Engineer: How does a nanobody grip a site that mixes acidic side chains, exposed backbone and small hydrophobic patches? The target is a phage tail assembly protein from Enterobacteriaceae.

Target: MAQDYHHGVRVVEINEGKRGKTEIAEIVLRKPQSGALRGTRLQAIMDMDVGAMMTIIPRISTPALTAQEMAEMDPADLTALSVEVVTFLLKKSVLAGLPTA

Starting nanobody, numbered sequentially rather than by an antibody scheme: DVQLVESGGGLVQAGGSLRVSCAASGRTYETVTSGWFRQAPGKEREFVAAITRFGSKTYYADSVKGRFTISRDSAKNTVYLQMNSLKPEDTAVYYCAAKSPRNPGGRRDPSSYAYWGQGTQVTVSS

Modelled complex:
């Protein structure tokens, strides 16, 4: 899906999101500041390390995902969110050169 | 602060078709799912249809499934409800609504929607 870079947010549609009996079909990620990255390594984030993603995504998501929700997340949904986290770390010039940017 | 404005309501004969539109303005990047609800006189507001932010999922009340189609044009910040094979029981005020990501509650539950339009009247005559 096309992503909205305006206003420092990205909406990510996910397929298997649940909170209790309620479906969560969209998660909004906001651009992390350097403090949101604490406790992770930039290279681990760029490598889409699962541990790093489980640390950072809850800090920048709306709804704010819990540790249990992260642990139970469908791997394809985690991948979709993780791609958007990495995208936030790319320079604007790199994004402007991408075929979809 | 998101504003929703419905349009396209009116009078139509049974068996006919009508398309209602919902134009969103303001901080639209903070909205996710959009939906349509309707309220007939003396009845509670009921769910009609919903569509996710980018349209990957759509949802319909059983009473309209196969007759109504929800769609959206993201470039125009507009959501549409195409209503075909209309029946007198479809007569209602149709309301556009949008969810905030802060309220992840059920998509069919009107209390989970943060933003509402003023409504547009659809009347189906025999």
């Amino acid at each position: 899906m096309a992503q909205d870079y305006h206003h420092g947010v990205r909406v990510v549609e996910i397929n298997e999101g649940k909170r209790g009996k309620t479906e969560i079909a969209e998660i909004v990620l906001r651009k992390p500041q350097s403090g949101a990255l604490r406790g992770t390594r930039l290279q681990a984030i760029m490598d889409m390390d699962v541990g790093a993603m489980m640390t950072i995504i809850p800090r920048i998501s709306t709804p704010a995902l819990t540790a249990q929700e992260m642990a139970e997340m469908d791997p394809a949904d985690l991948t979709a969110l993780s791609v958007e986290v990495v995208t936030f770390l790319l320079k604007k010039s790199v994004l402007a050169g991408l075929p979809t940017a | 602060d998101v504003q929703l404005v419905e349009s396209g309501g009116g009078l139509v004969q049974a068996g006919g078709s009508l398309r209602v539109s919902c134009a969103a303005s303001g901080r639209t990047y903070e909205t996710v799912t959009s939906g349509w609800f309707r309220q007939a006189p003396g009845k509670e507001r009921e769910f009609v249809a919903a569509i996710t932010r980018f349209g990957s999922k759509t949802y319909y009340a059983d009473s309209v499934k196969g007759r109504f189609t929800i769609s959206r044009d993201s470039a125009k910040n507009t959501v549409y409800l195409q209503m075909n094979s209309l029946k007198p029981e479809d007569t209602a005020v149709y309301y556009c609504a949008a969810k905030s990501p802060r309220n992840p509650g059920g998509r069919r539950d009107p209390s989970s929607y943060a933003y509402w339009g003023q409504g547009t009247q659809v009347t189906v005559s025999s």

Analyst: It has to compensate polar groups for the water they lose while covering the greasy patches. Every structure and binding outcome here is computed, not measured. Each step is compared with the reference, the best design so far, and all substitutions are in the binder.

Engineer: Is T33→H + K57→S + P101→T an upgrade?

Analyst: No, a large predicted downgrade. In the reference, CDR1's T33 hydrogen-bonds to target E26, CDR2's K57 binds target E23 and the N15 backbone, and CDR3's P101 rests on target V28 and T62. The variant has no reliable pose, and the blame can't be divided.

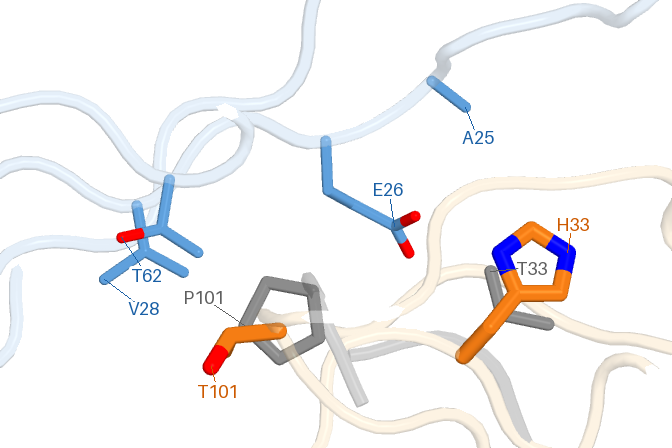
T33→H and P101→T overlaid on the reference pose near target A25, E26, V28 and T62, with old side chains gray, new ones orange and target residues blue. These views use one predicted model apiece and draw its polar contacts as dashes; the text goes by what most predictions agree on, which may be fewer bonds.

Engineer: Should R53→L be avoided?

Analyst: Yes, predicted binding drops sharply. R53, in CDR2, forms a salt bridge with target D4, lies against V11 and makes backbone hydrogen bonds to E13 and E26. Leucine leaves the pose uncertain, perhaps because these acidic surroundings favor a positive charge.

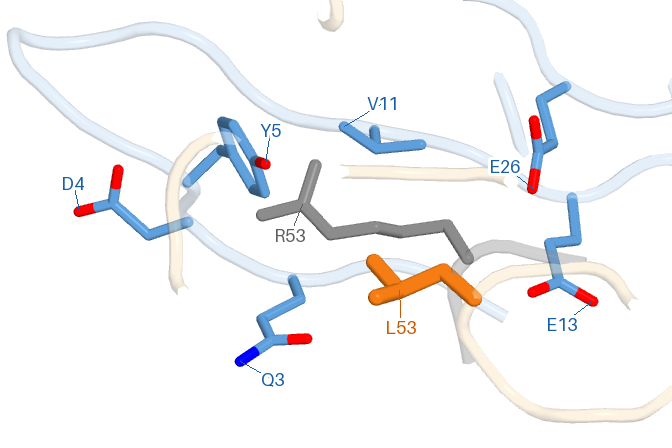
R53→L near target D4, V11, E13 and E26.

Engineer: Does T33→R + R107→H make the binder stickier?

Analyst: No, less sticky in the model, with no dependable pose. CDR3's R107 pairs with target E23 and E26 in the reference. Histidine is shorter and mostly neutral, while arginine may be too bulky at 33; either could be responsible.

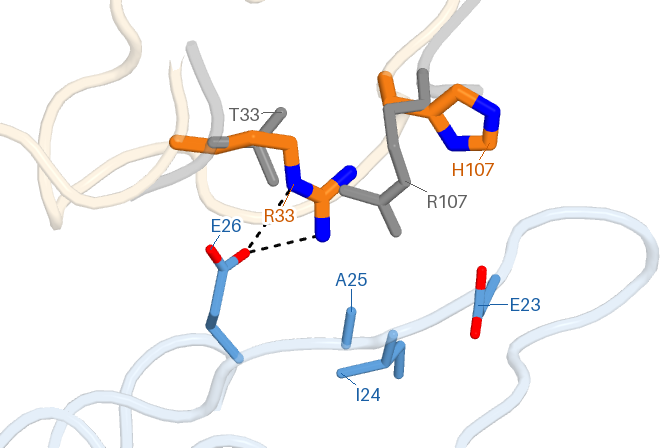
T33→R and R107→H near target E23, I24, A25 and E26.

Engineer: I only have budget for improvements. Does T52→H qualify?

Analyst: It doesn't; predicted binding falls steeply. T52, in CDR2, hydrogen-bonds to target E13 and sits against E26. No convincing pose emerges with histidine, whose ring may not fit between those glutamates.

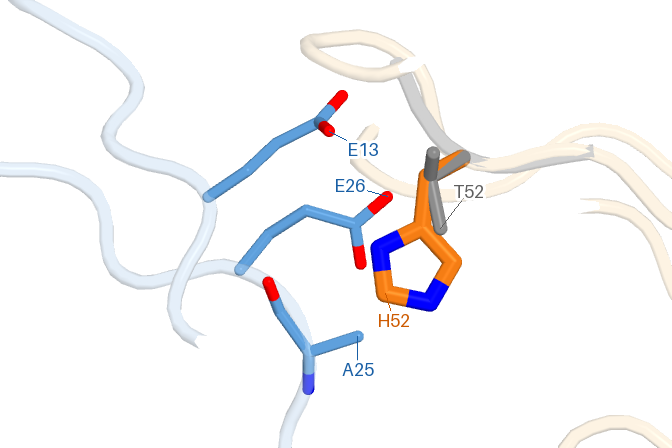
T52→H overlaid on the reference pose near target E13, A25 and E26.

Engineer: Is F54→Y + G105→I an upgrade?

Analyst: Yes, a predicted upgrade, and it becomes the reference. In CDR2, tyrosine keeps phenylalanine's contacts with target M1, V11 and E13. In CDR3, G105 only grazes target T22, whereas isoleucine packs against P63. Binder V32 and P104 also gain contact with target V11 and V28, respectively. Extra hydrophobic burial may help, though neither substitution is isolated.

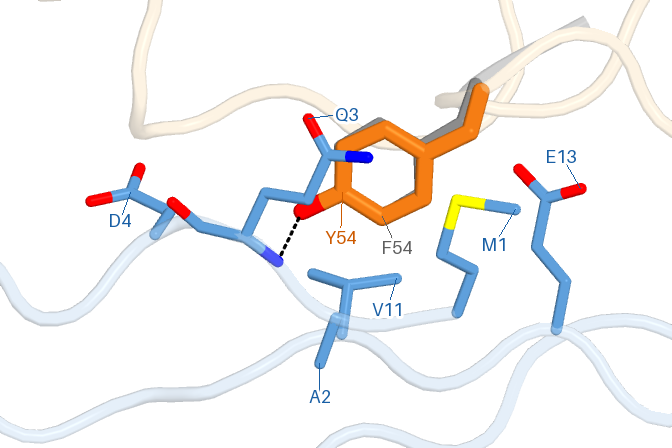
F54→Y near target M1, Q3, D4, V11 and E13.

Engineer: Should R53→Q + K57→L be avoided?

Analyst: Yes, modelled binding drops heavily, and no pose is trustworthy. R53 lies on target V11, while K57 reaches target E23 and the I14 and N15 backbone. Removing both positive charges plausibly suits this acidic surface poorly.

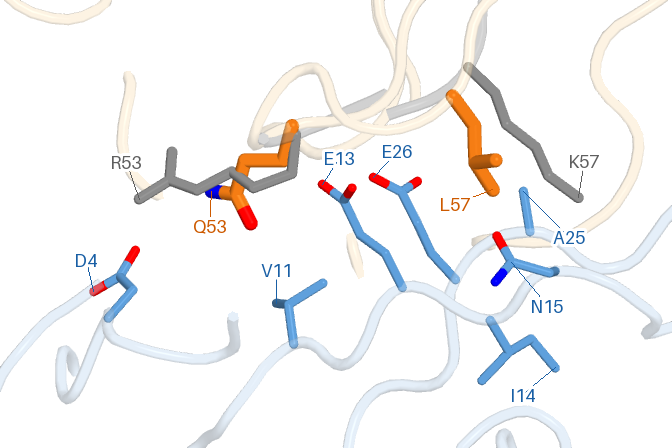
R53→Q and K57→L near target D4, V11, E13, I14, N15 and E26.

Engineer: Does R53→K + Y54→N make it stickier?

Analyst: No, it is predicted to be less sticky. The backbone hydrogen bonds survive, but lysine loses target V11, and asparagine loses M1 and V11. Keeping the charge may preserve the pose, while uncovering that hydrophobic patch probably carries a cost.

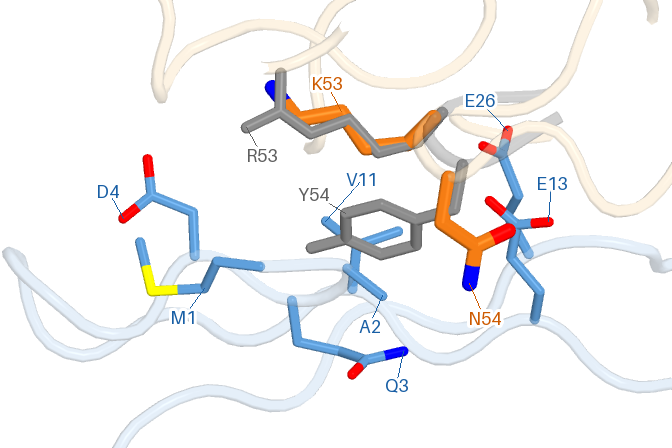
R53→K and Y54→N near target M1, D4, V11, E13 and E26.

Engineer: Does Y29→D + P101→I + R107→P earn a place in my budget?

Analyst: It does; predicted binding rises, making this the reference. CDR1's position 29 lets go of target H7, and 101 shifts from target V28 to H6. Proline at 107 still touches target E23, but the salt bridges to E23 from binder 107 and K57 disappear. Meanwhile, binder Y59 gains target A25, and P104 gains target E26 and P63. Better loop packing may outweigh the lost ion pairs, but the credit belongs to the set.

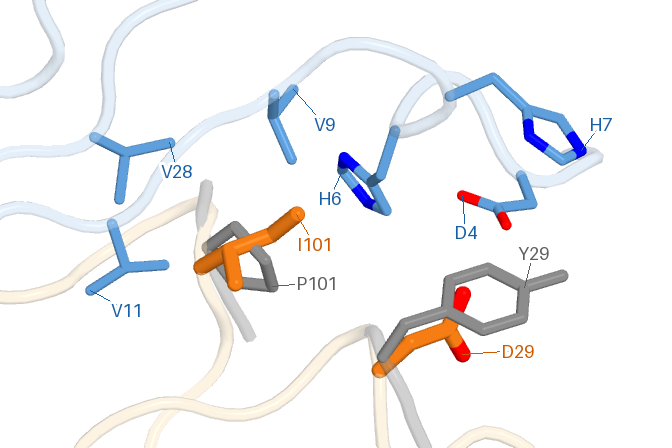
Y29→D and P101→I near target H6, H7, V9, V11 and V28.

Engineer: Is K99→L an upgrade?

Analyst: Yes, the prediction improves, so it carries forward. Neither residue at this CDR3 position holds a steady target contact, and binder P104 loses its contact with target E26. The contacts don't explain the gain; an effect on loop shape is only a guess.

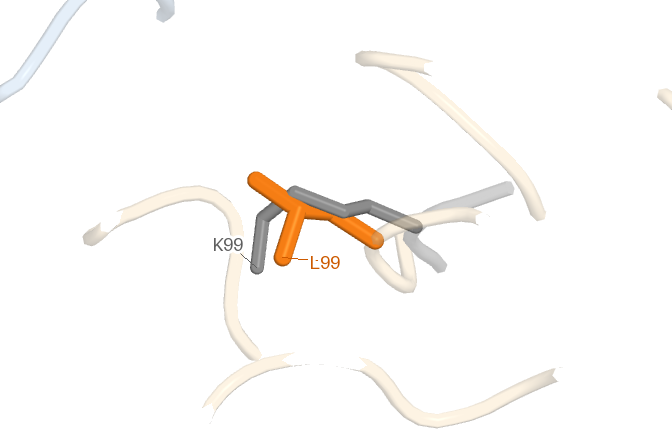
K99→L, with no target residue close enough to draw.

Engineer: Should I avoid P104→Q?

Analyst: Yes, computed binding drops. Proline nestles against target V28, T62 and P63. Glutamine adds contact with E26 and a hydrogen bond to the T62 backbone, but gives up V28. That apparently doesn't repay the loss of a rigid, nonpolar ring.

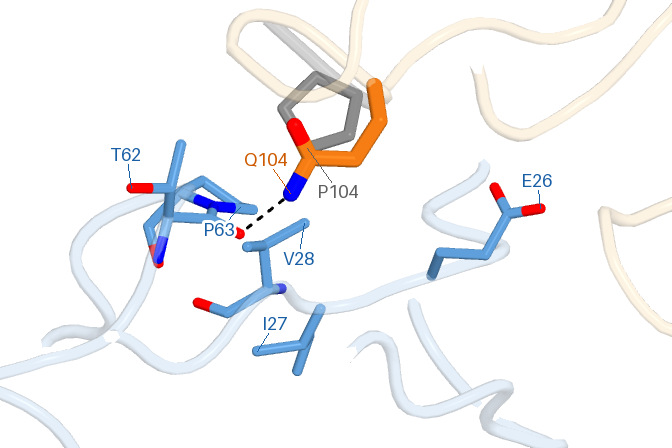
P104→Q near target E26, V28, T62 and P63.

Engineer: Does P104→V make it stickier?

Analyst: No, less sticky by prediction. Valine only brushes target V28, T62 and P63, where proline packs firmly. Hydrophobicity alone seems insufficient, so the ring's shape or backbone restraint probably matters.

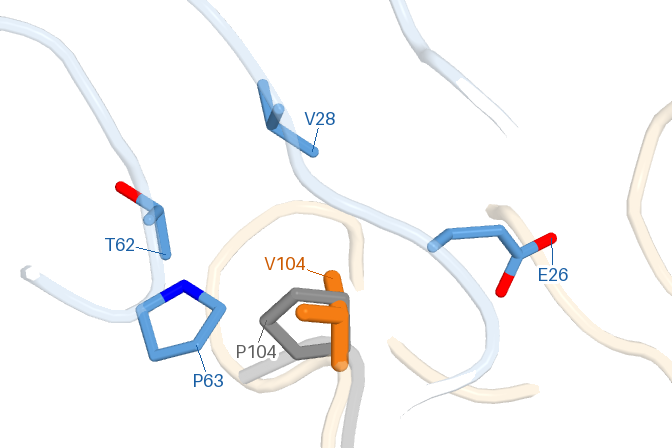
P104→V near target E26, V28, T62 and P63.

Engineer: Is S56→D + R102→K worth my budget?

Analyst: It isn't; predicted binding goes far down, leaving no credible pose. CDR2's S56 hydrogen-bonds to target E13 through backbone and side chain, while CDR3's R102 scarcely reaches target T62. Repulsion between aspartate and E13 is the likelier cause, though the pair isn't separated.

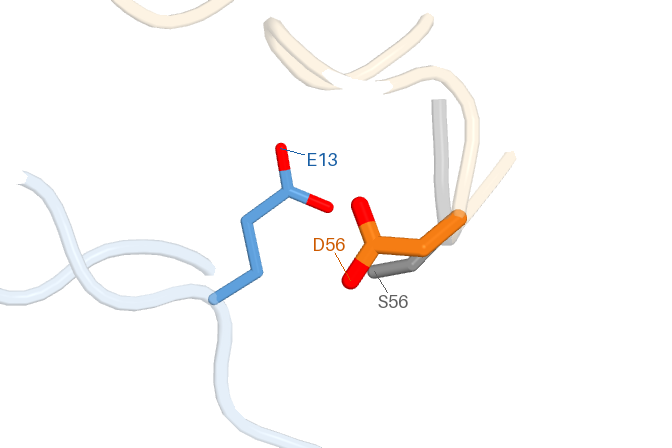
S56→D overlaid on the reference pose beside target E13.

Engineer: Is S56→P an upgrade?

Analyst: No, a major downgrade in the model. Proline has neither a hydroxyl nor a backbone NH, and the hydrogen bonds to target E13 vanish. Binder R53 also loses its hold on target V11 and E13, and V32 slips off target E26. Serine's donors seem to anchor the neighborhood.

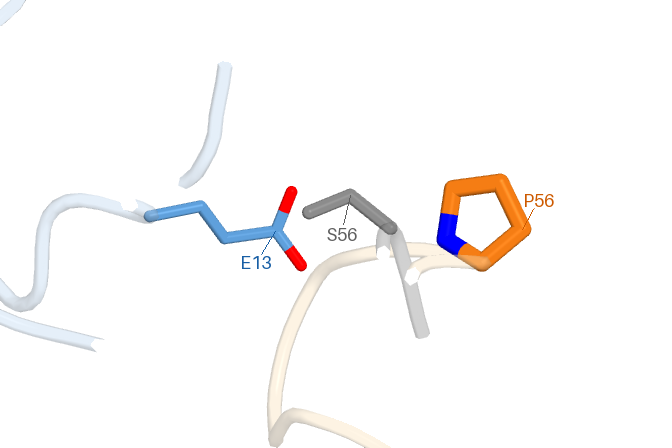
S56→P beside target E13.

Engineer: Should Y54→F + I101→P be avoided?

Analyst: Yes, restoring these starting residues lowers predicted binding. In the current reference, Y54 also hydrogen-bonds to the backbone of target Q3 and D4, and I101 covers target V11 and V28. Phenylalanine loses those bonds along with target M1 and A2, while proline only skims V28 and T62. Either loss could matter.

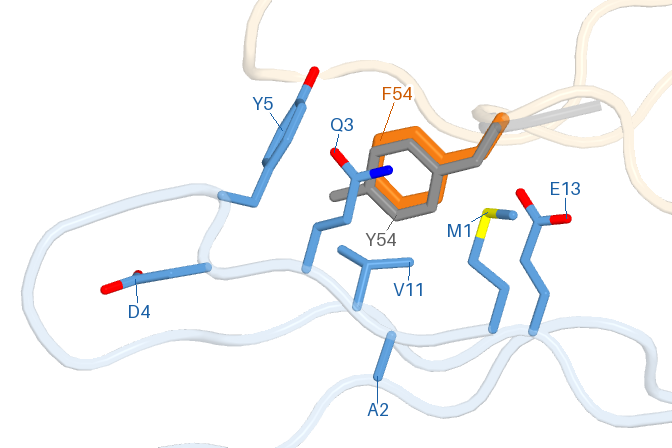
Y54→F near target M1, A2, Q3, D4, V11 and E13.

Engineer: Does T33→Y + Y54→Q + I101→L make it stickier?

Analyst: No, it is predicted to be much less sticky, with no well-defined pose. The set puts bulk where T33 bonds to target E26, removes the aromatic ring over target V11 and reshapes the side chain against V28. Their separate effects are unknown.

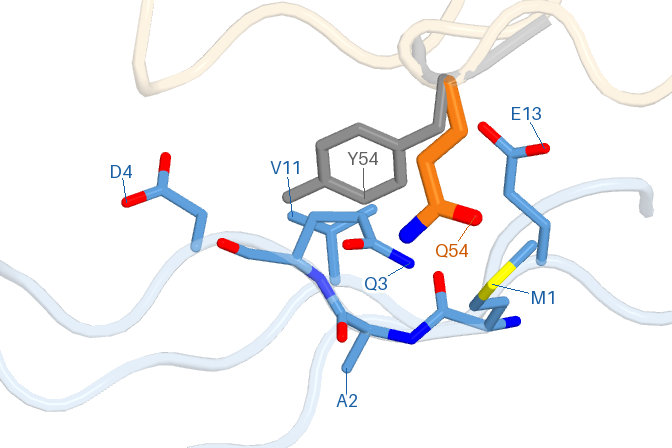
Y54→Q overlaid on the reference pose near target M1, Q3, D4, V11 and E13.

Engineer: On my budget, does P104→E + R108→L qualify?

Analyst: It doesn't; modelled binding falls a long way. Glutamate keeps proline's partners and hydrogen-bonds to the target V28 backbone, but brings negative charge near target E26. Leucine reduces CDR3 R108's salt bridge with target E23 to simple contact. Both changes plausibly worsen the charge match.

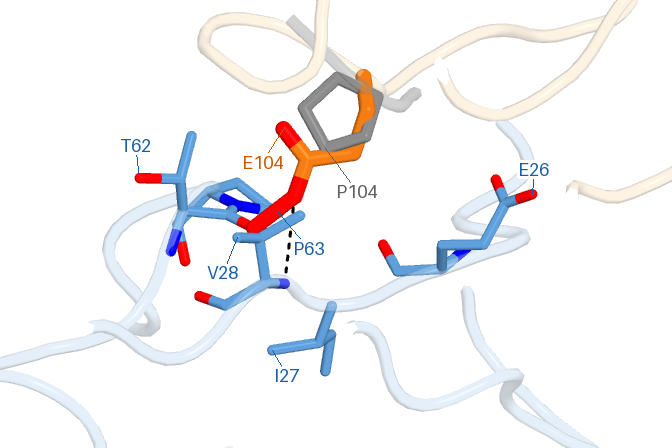
P104→E near target E26, V28, T62 and P63.

Engineer: Which design comes out best?

Analyst: The one carrying Y29→D + F54→Y + K99→L + P101→I + G105→I + R107→P. It is predicted to bind far better than the start, with moderate confidence in the interface. In its model, binder D29 contacts target H6 and H7, and I105 lies against target T22, I24 and P63.

Final sequence: DVQLVESGGGLVQAGGSLRVSCAASGRTDETVTSGWFRQAPGKEREFVAAITRYGSKTYYADSVKGRFTISRDSAKNTVYLQMNSLKPEDTAVYYCAALSIRNPIGPRDPSSYAYWGQGTQVTVSS

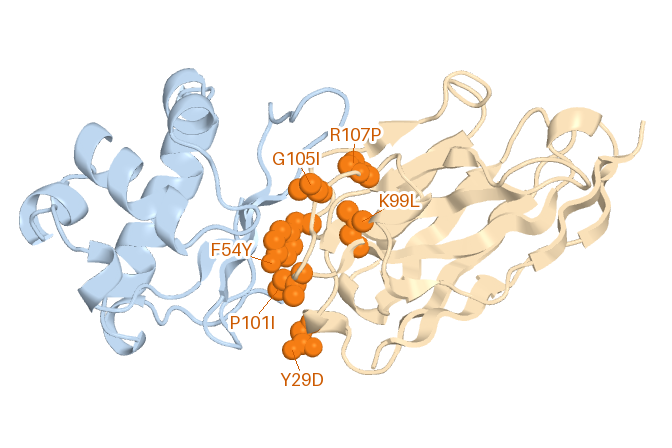
The final complex, with the target pale blue, the binder pale orange and side chains that differ from the start as orange spheres.

Engineer: So what does this target want from a binder?

Analyst: The predictions favor small hydroxyl side chains at binder 33, 52 and 56 to meet target E26 and E13. They favor arginine at 53 and tyrosine at 54 over target V11 and the N-terminus. In CDR3, they favor proline at 104 and isoleucines at 101 and 105 against the target's nonpolar patches, plus leucine at 99 for unclear reasons. K57 and R108 look worth keeping, while the charge at 107 appears dispensable. Evidence for several of these positions comes only from combined substitutions.

The predictions argue against bulk at 33 or 52, acid or proline at 56, and stripping the charge from 53 or the rings from 54 and 104.